Substitutions in a minibinder against an Anaerovibrio DUF3168 protein

The target was a DUF3168 domain-containing protein from Anaerovibrio: MEILKNVISELKQQLKISVYHHYSPNNRDFPNIVYSVISDTPGLHGDDKELNSNITIRLYVITKDGVYYELQKAINNIMVNLGFSRGQSAELTQDSYKVKTLDFKISI

The starting binder was: SLEDLLKKLVKEIEEDLEEMEELVEKLKKTKDKDKRKELQEEFLEASAKAENNINIIRANMPFAAGTAQAYQAKLLKLEVKFIITSMQ

All structures and binding outcomes described here were computed predictions, and none was measured.

The first trial changed lysine 77 to tyrosine and glutamate 79 to aspartate in the binder's third helix. Lys77 had rested against target Leu92, while Glu79 had formed a salt bridge with target Arg58 and both packed against and hydrogen-bonded to target Tyr60. The predicted effect was strongly negative. No reliable bound arrangement emerged. The shorter aspartate may have failed to reach its partners, but the bulky tyrosine could also have been responsible.

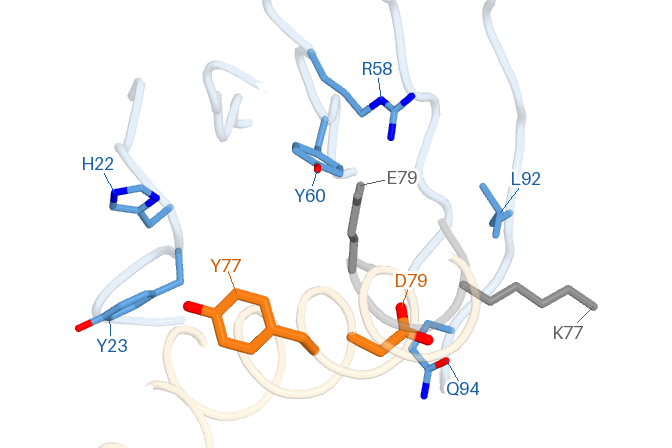
Glutamate 79 to aspartate and lysine 77 to tyrosine, overlaid on the earlier pose, with old side chains gray, new ones orange, and target residues including Arg58, Tyr60 and Leu92 blue. Here and below, any dashes link polar atoms that lie close in one sampled model; only those that persist from model to model count as bonds in the text.

The second trial changed alanine 70 to lysine and lysine 81 to arginine in the same helix. Ala70 had no lasting target contact, and Lys81 lay against target Gln94. The pair came out ahead in the prediction and became the running best. Arg81 still met Gln94 and Lys70 stayed off the target, so the contacts did not explain the gain.

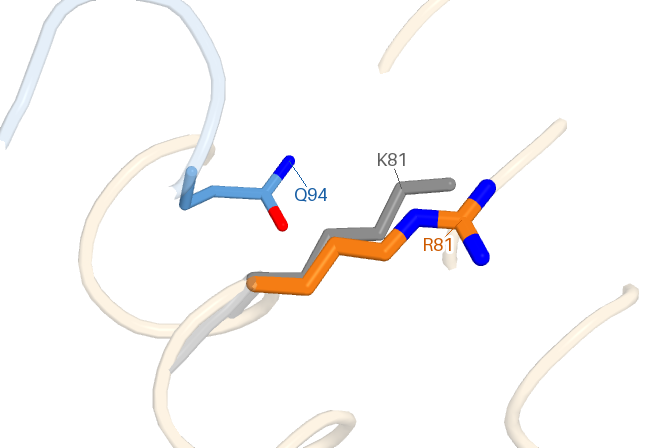
Lysine 81 to arginine, beside target Gln94.

The third trial combined glutamine 40 to arginine, in the second helix, with alanine 65 to glycine and serine 86 to asparagine, in the third. Only Ser86 had steadily touched the target, at Tyr23. The set was predicted to improve binding and was carried forward. Asn86 kept that contact, and binder Ile83 now also reached Tyr23. Fuller packing around the ring may have helped, though no single substitution could be credited.

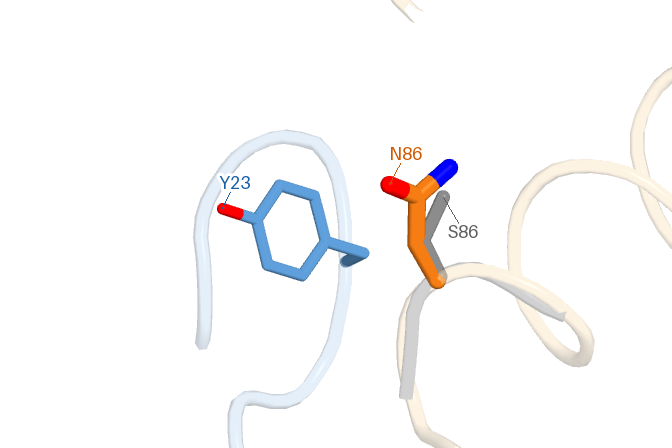
Serine 86 to asparagine, beside target Tyr23.

The fourth trial changed glutamate 79 to glycine, isoleucine 84 to leucine and methionine 87 to tryptophan. On the target, Glu79 had held Arg58 and Tyr60, Ile84 had met Ile62, Gln94 and Tyr97, and Met87 had nestled among Ser24, Asn27, Phe30 and Tyr97. The variant came out far behind the running best in the prediction. Leu84 kept the same partners, but Gly79 only grazed Tyr60 and Trp87 found no stable contact. The binder's Arg58 also came near the target's Arg58, so repulsion may have compounded the lost salt bridge and packing.

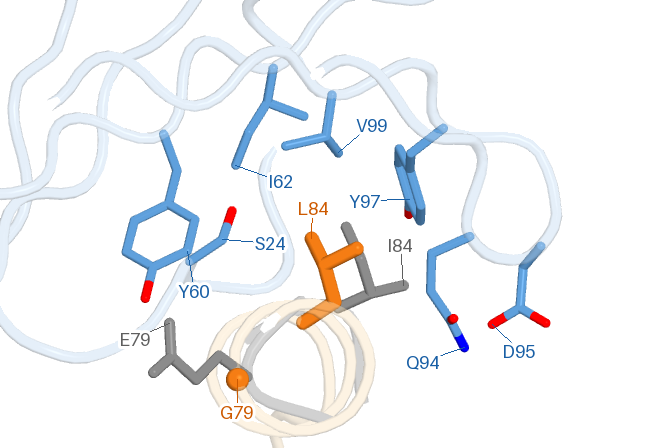
Isoleucine 84 to leucine and glutamate 79 to glycine, with target Tyr60, Ile62, Gln94 and Tyr97.

In the fifth trial, the substitutions were arginine 81 to histidine, isoleucine 84 to valine and methionine 87 to phenylalanine. The old residues had together covered target Ile62, Gln94 and Tyr97 and the loop bearing Ser24, Asn27 and Phe30. The predicted effect was negative. His81 retained Gln94, but Val84 lost Ile62, and Phe87 met Phe30 and Ile62 while giving up methionine's other partners. A shorter branch and a rigid ring probably fitted this patch less well together.

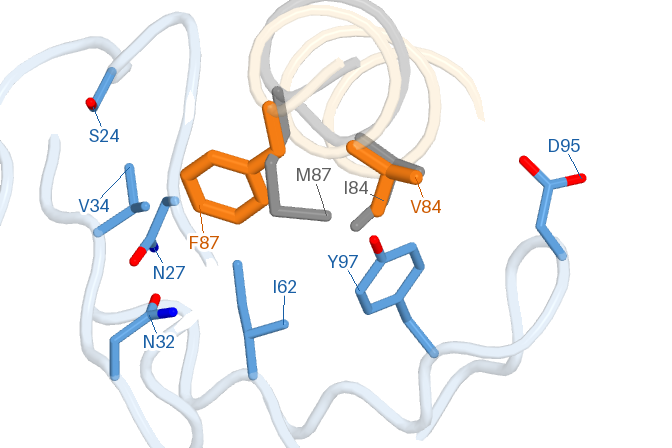
Methionine 87 to phenylalanine and isoleucine 84 to valine, with target Ser24, Asn27, Ile62 and Tyr97.

The sixth trial changed glutamate 45 to lysine, at a second-helix position with no persistent target contact. Predicted binding was essentially unchanged, and the substitution was not kept. Lys45 did not engage the target either, which probably explained why reversing the charge mattered so little.

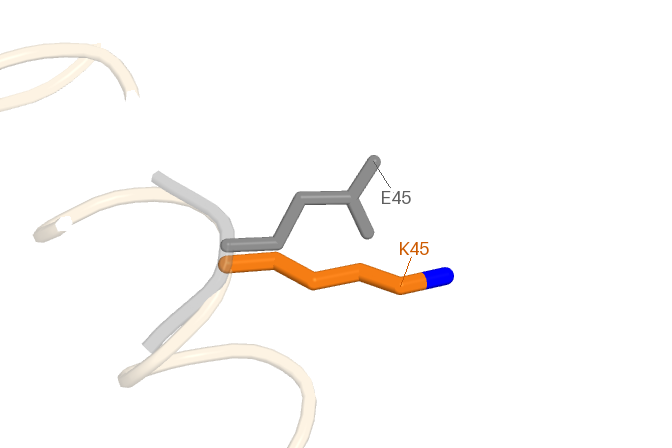
Glutamate 45 to lysine, with no target residue near enough to be drawn.

The seventh trial changed methionine 87 to asparagine alone, replacing the side chain that lay between target Tyr97 and loop residues Ser24, Asn27 and Phe30. This was predicted to impair binding. Asn87 hydrogen-bonded to the backbone of Ser24 but lost methionine's packing. Binder Glu79 and Ile83 also stopped packing against target Tyr60 and Tyr23, respectively. A short polar group apparently could not replace a long, flexible, nonpolar chain among these aromatic rings.

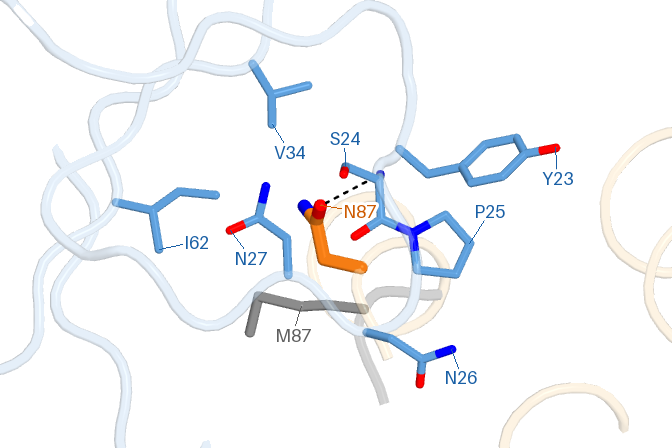
Methionine 87 to asparagine, with the target loop from Tyr23 to Asn27.

The eighth trial changed glutamate 79 to valine, removing the carboxylate that engaged target Arg58 and Tyr60. It came out behind in the prediction. Val79 still leaned on Tyr60 but could form neither the salt bridge nor the hydrogen bond. Those polar interactions seemed to be worth more than the packing gained elsewhere, by binder Val80 against target Leu92 and binder Met87 against target Ile62.

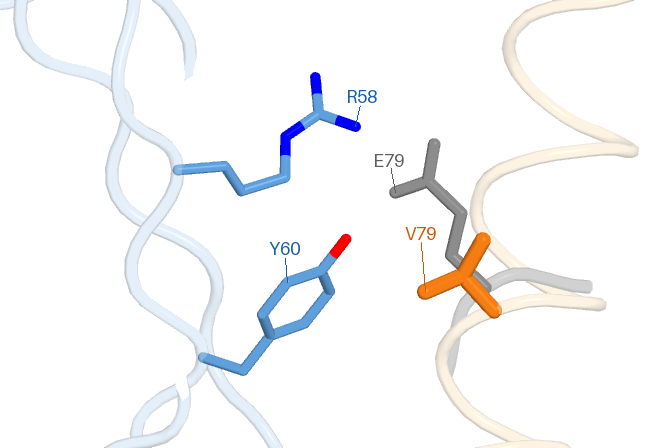
Glutamate 79 to valine, with target Arg58 and Tyr60.

The ninth trial changed arginine 58 to tryptophan in the binder's second helix. This arginine had lain against target Ile38 and hydrogen-bonded to target Tyr60. The substitution was predicted to impair binding severely. Trp58 pressed against the target's Ile38 and Arg58, without the bond to Tyr60. The large indole may have sat awkwardly beside the salt bridge, although the contacts alone did not establish the cause.

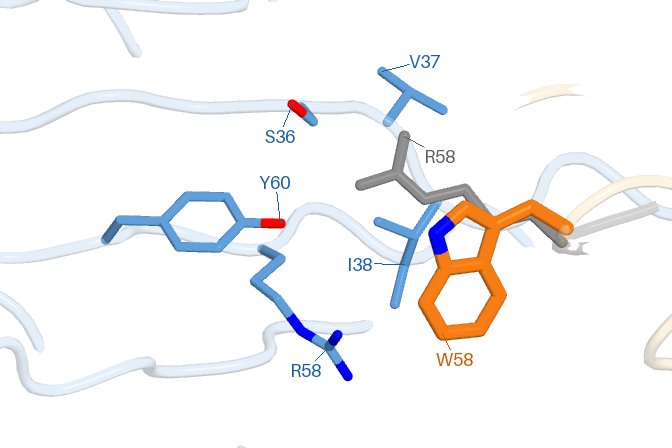
Binder arginine 58 to tryptophan, with target Ile38, Arg58 and Tyr60.

The tenth trial paired arginine 58 to serine with methionine 87 to arginine. The binder's Arg58 had engaged target Ile38 and Tyr60, and Met87 had bridged the target's Ser24 loop and Tyr97. The predicted effect was large and negative. Ser58 only brushed Ile38. Arg87 touched target Asn27 and Tyr97 and hydrogen-bonded to the latter, but lost Ser24 and Phe30. Thinner packing at either site, or a charge in a partly nonpolar pocket, could have been the cause.

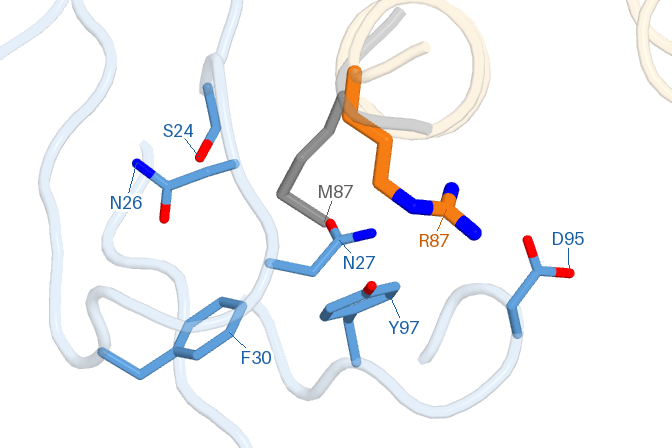
Methionine 87 to arginine, with target Ser24, Asn27, Phe30 and Tyr97.

The eleventh trial changed proline 62 to alanine and glutamate 79 to tryptophan. Pro62, in a binder loop, had skimmed target Ser39, and Glu79 had held target Arg58 and Tyr60. In the prediction, the pair came out far behind. Ala62 made no regular contact. Trp79 packed and hydrogen-bonded with Tyr60, but the salt bridge was gone and binder Arg58 lost target Ile38 and Tyr60. Tryptophan's bulk may have displaced its neighbours, and removing proline may have loosened the loop.

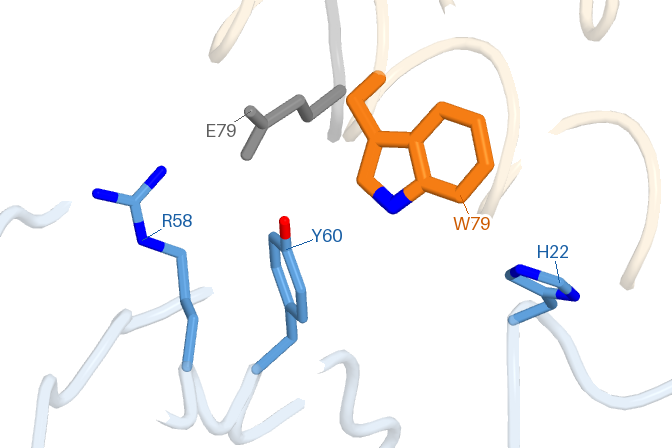
Glutamate 79 to tryptophan, with target His22, Arg58 and Tyr60.

The twelfth trial changed glutamate 79 to glutamine and valine 80 to alanine. Next to Glu79 and its polar links to target Arg58 and Tyr60, Val80 had sat against target Tyr60, Gln94 and Val99. The substitutions were predicted to impair binding greatly. Gln79 kept only its packing with Tyr60, while Ala80 touched target Tyr60 and Leu92 but no longer Gln94 or Val99. Glutamine has glutamate's shape without its charge, so the result again suggested a role for the salt bridge, though the smaller alanine may have shared the blame.

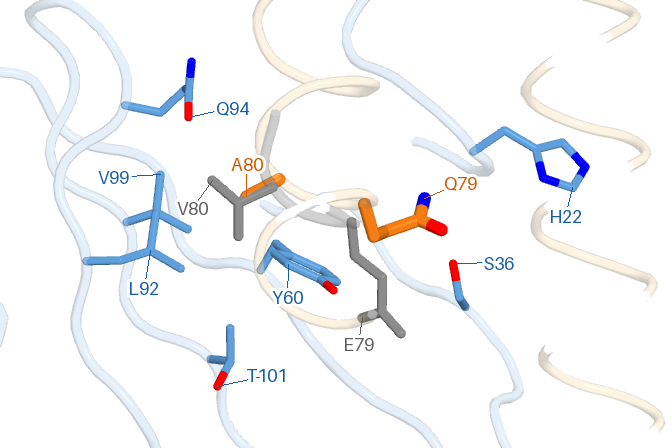
Valine 80 to alanine and glutamate 79 to glutamine, with target Tyr60, Leu92, Gln94 and Val99.

In the thirteenth trial, valine 80 to asparagine accompanied methionine 87 to tyrosine. Val80 had covered the target's strands around Tyr60 and Val99, and Met87 had filled the site beside target Phe30 and Tyr97. The predicted effect was sharply negative. The variant could not be placed on the target with confidence, so its contacts were unknown. Burying a polar amide and forcing in a rigid ring were both plausible costs.

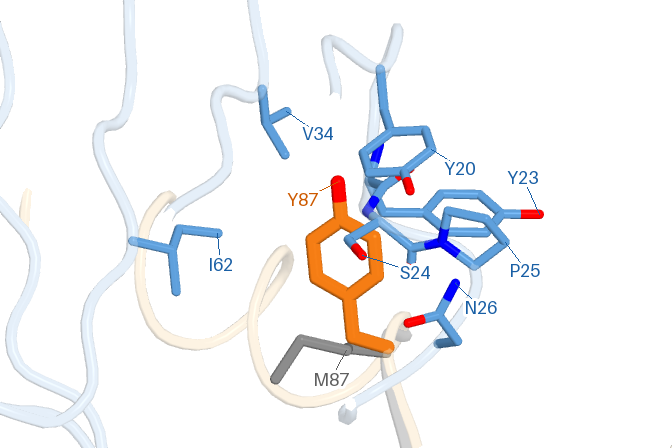
Methionine 87 to tyrosine, overlaid on the earlier pose, with target Tyr23, Ser24, Val34 and Ile62.

The fourteenth trial changed the binder's arginine 58 to phenylalanine, again replacing the partner of target Ile38 and Tyr60. The predicted effect was positive, and this variant became the running best. Phe58 itself had no sustained target contact. Instead, binder Arg40, Leu44 and Glu51 gained packing with target Tyr23, His22 and Ile38, respectively, while binder Leu76 lost target Leu92 and Thr101 and binder Ile83 lost Tyr23. The benefit was probably indirect, with phenylalanine letting the second helix settle in a way that the larger tryptophan had not. Arginine's hydrogen bond to Tyr60 appeared dispensable.

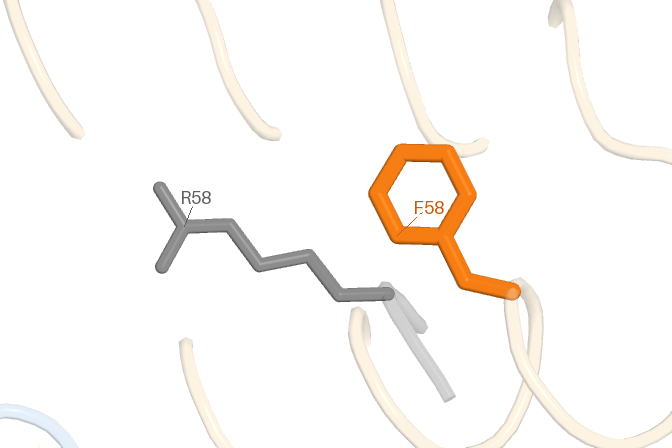
Binder arginine 58 to phenylalanine, with the old binder overlaid on the new pose and no target residue near enough to be drawn.

The fifteenth trial changed leucine 76 to isoleucine and isoleucine 83 to alanine. Leu76 had rested on target Arg58, and Ile83 on target Val34 and Tyr60. The variant came out behind the running best in the prediction. Ile76 kept Arg58 and added target Thr101, whereas Ala83 lost its packing and formed a backbone-to-backbone hydrogen bond with target Ser24. Uncovering Val34 and Tyr60 was a likely cost, but neither substitution was tested alone.

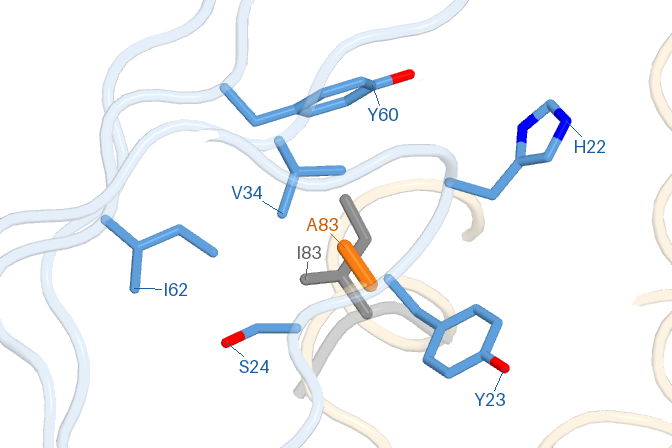
Isoleucine 83 to alanine, with target Ser24, Val34 and Tyr60.

The sixteenth trial changed arginine 40 to tyrosine and leucine 76 to glutamate. Arg40 had touched target Tyr23, and Leu76 target Arg58. Together they were predicted to impair binding heavily. Tyr40 packed against target His22 and Tyr23 and hydrogen-bonded to His22. Glu76 gained a salt bridge with target Arg58 and a hydrogen bond to target Thr101, but lay close to target Asp103. Repulsion between the acids, or the cost of stripping water from glutamate, may have outweighed the new bonds, though a penalty from Tyr40 could not be excluded.

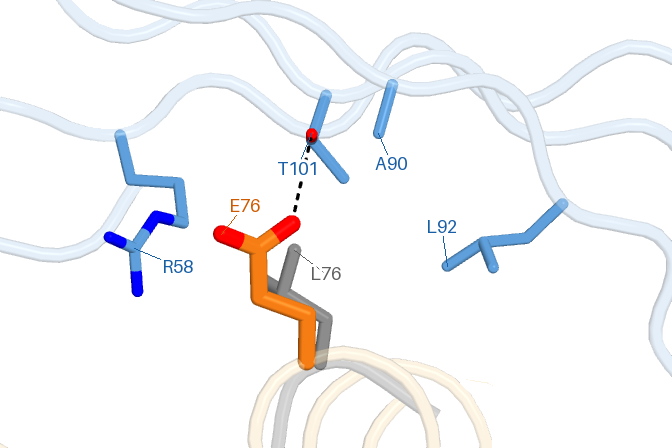
Leucine 76 to glutamate, with target Arg58, Ala90, Leu92 and Thr101.

The best design overall came from the fourteenth trial. It came out far ahead of the start in the prediction, with a confidently modelled interface. It carried glutamine 40 to arginine, arginine 58 to phenylalanine, alanine 65 to glycine, alanine 70 to lysine, lysine 81 to arginine and serine 86 to asparagine.

Its sequence was: SLEDLLKKLVKEIEEDLEEMEELVEKLKKTKDKDKRKELREEFLEASAKAENNINIIFANMPFAGGTAQKYQAKLLKLEVRFIITNMQ

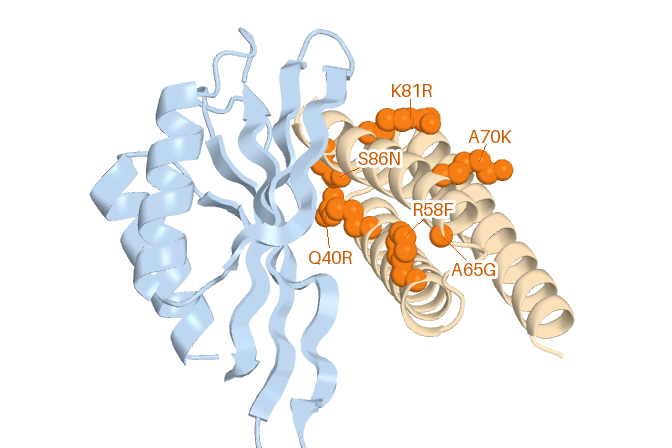
The whole final complex, with the target pale blue, the binder pale orange and the side chains that differ from the start as orange spheres.

The predictions favored a binder whose third helix laid nonpolar side chains across the target's strands, around a well-placed acid. That acid was Glu79, paired with target Arg58 and Tyr60, and every variant that replaced it fell behind. Nearby, binder Leu76 met target Arg58, Val80 covered target Tyr60 and Val99, Ile83 covered target Val34 and Tyr60, and Ile84 met target Gln94 and Tyr97, although these aliphatic residues were only ever changed in combinations. Flexible, nonpolar Met87 suited the pocket of target Ser24, Phe30, Ile62 and Tyr97. At the edges, binder Arg40, Leu44, Phe82 and Asn86 flanked target His22 and Tyr23, Arg81 lay on target Gln94, and Glu51 also formed a salt bridge with target Arg58.

At binder position 58, the predictions favored phenylalanine over arginine and strongly disfavored tryptophan. They also went against variants with aromatic, polar or charged residues at 87, a smaller or polar residue at 80, alanine at 83, or an acid at 76 near target Asp103. Above all, they favored keeping the Glu79 salt bridge and the nonpolar packing around it over trading either for new hydrogen bonds.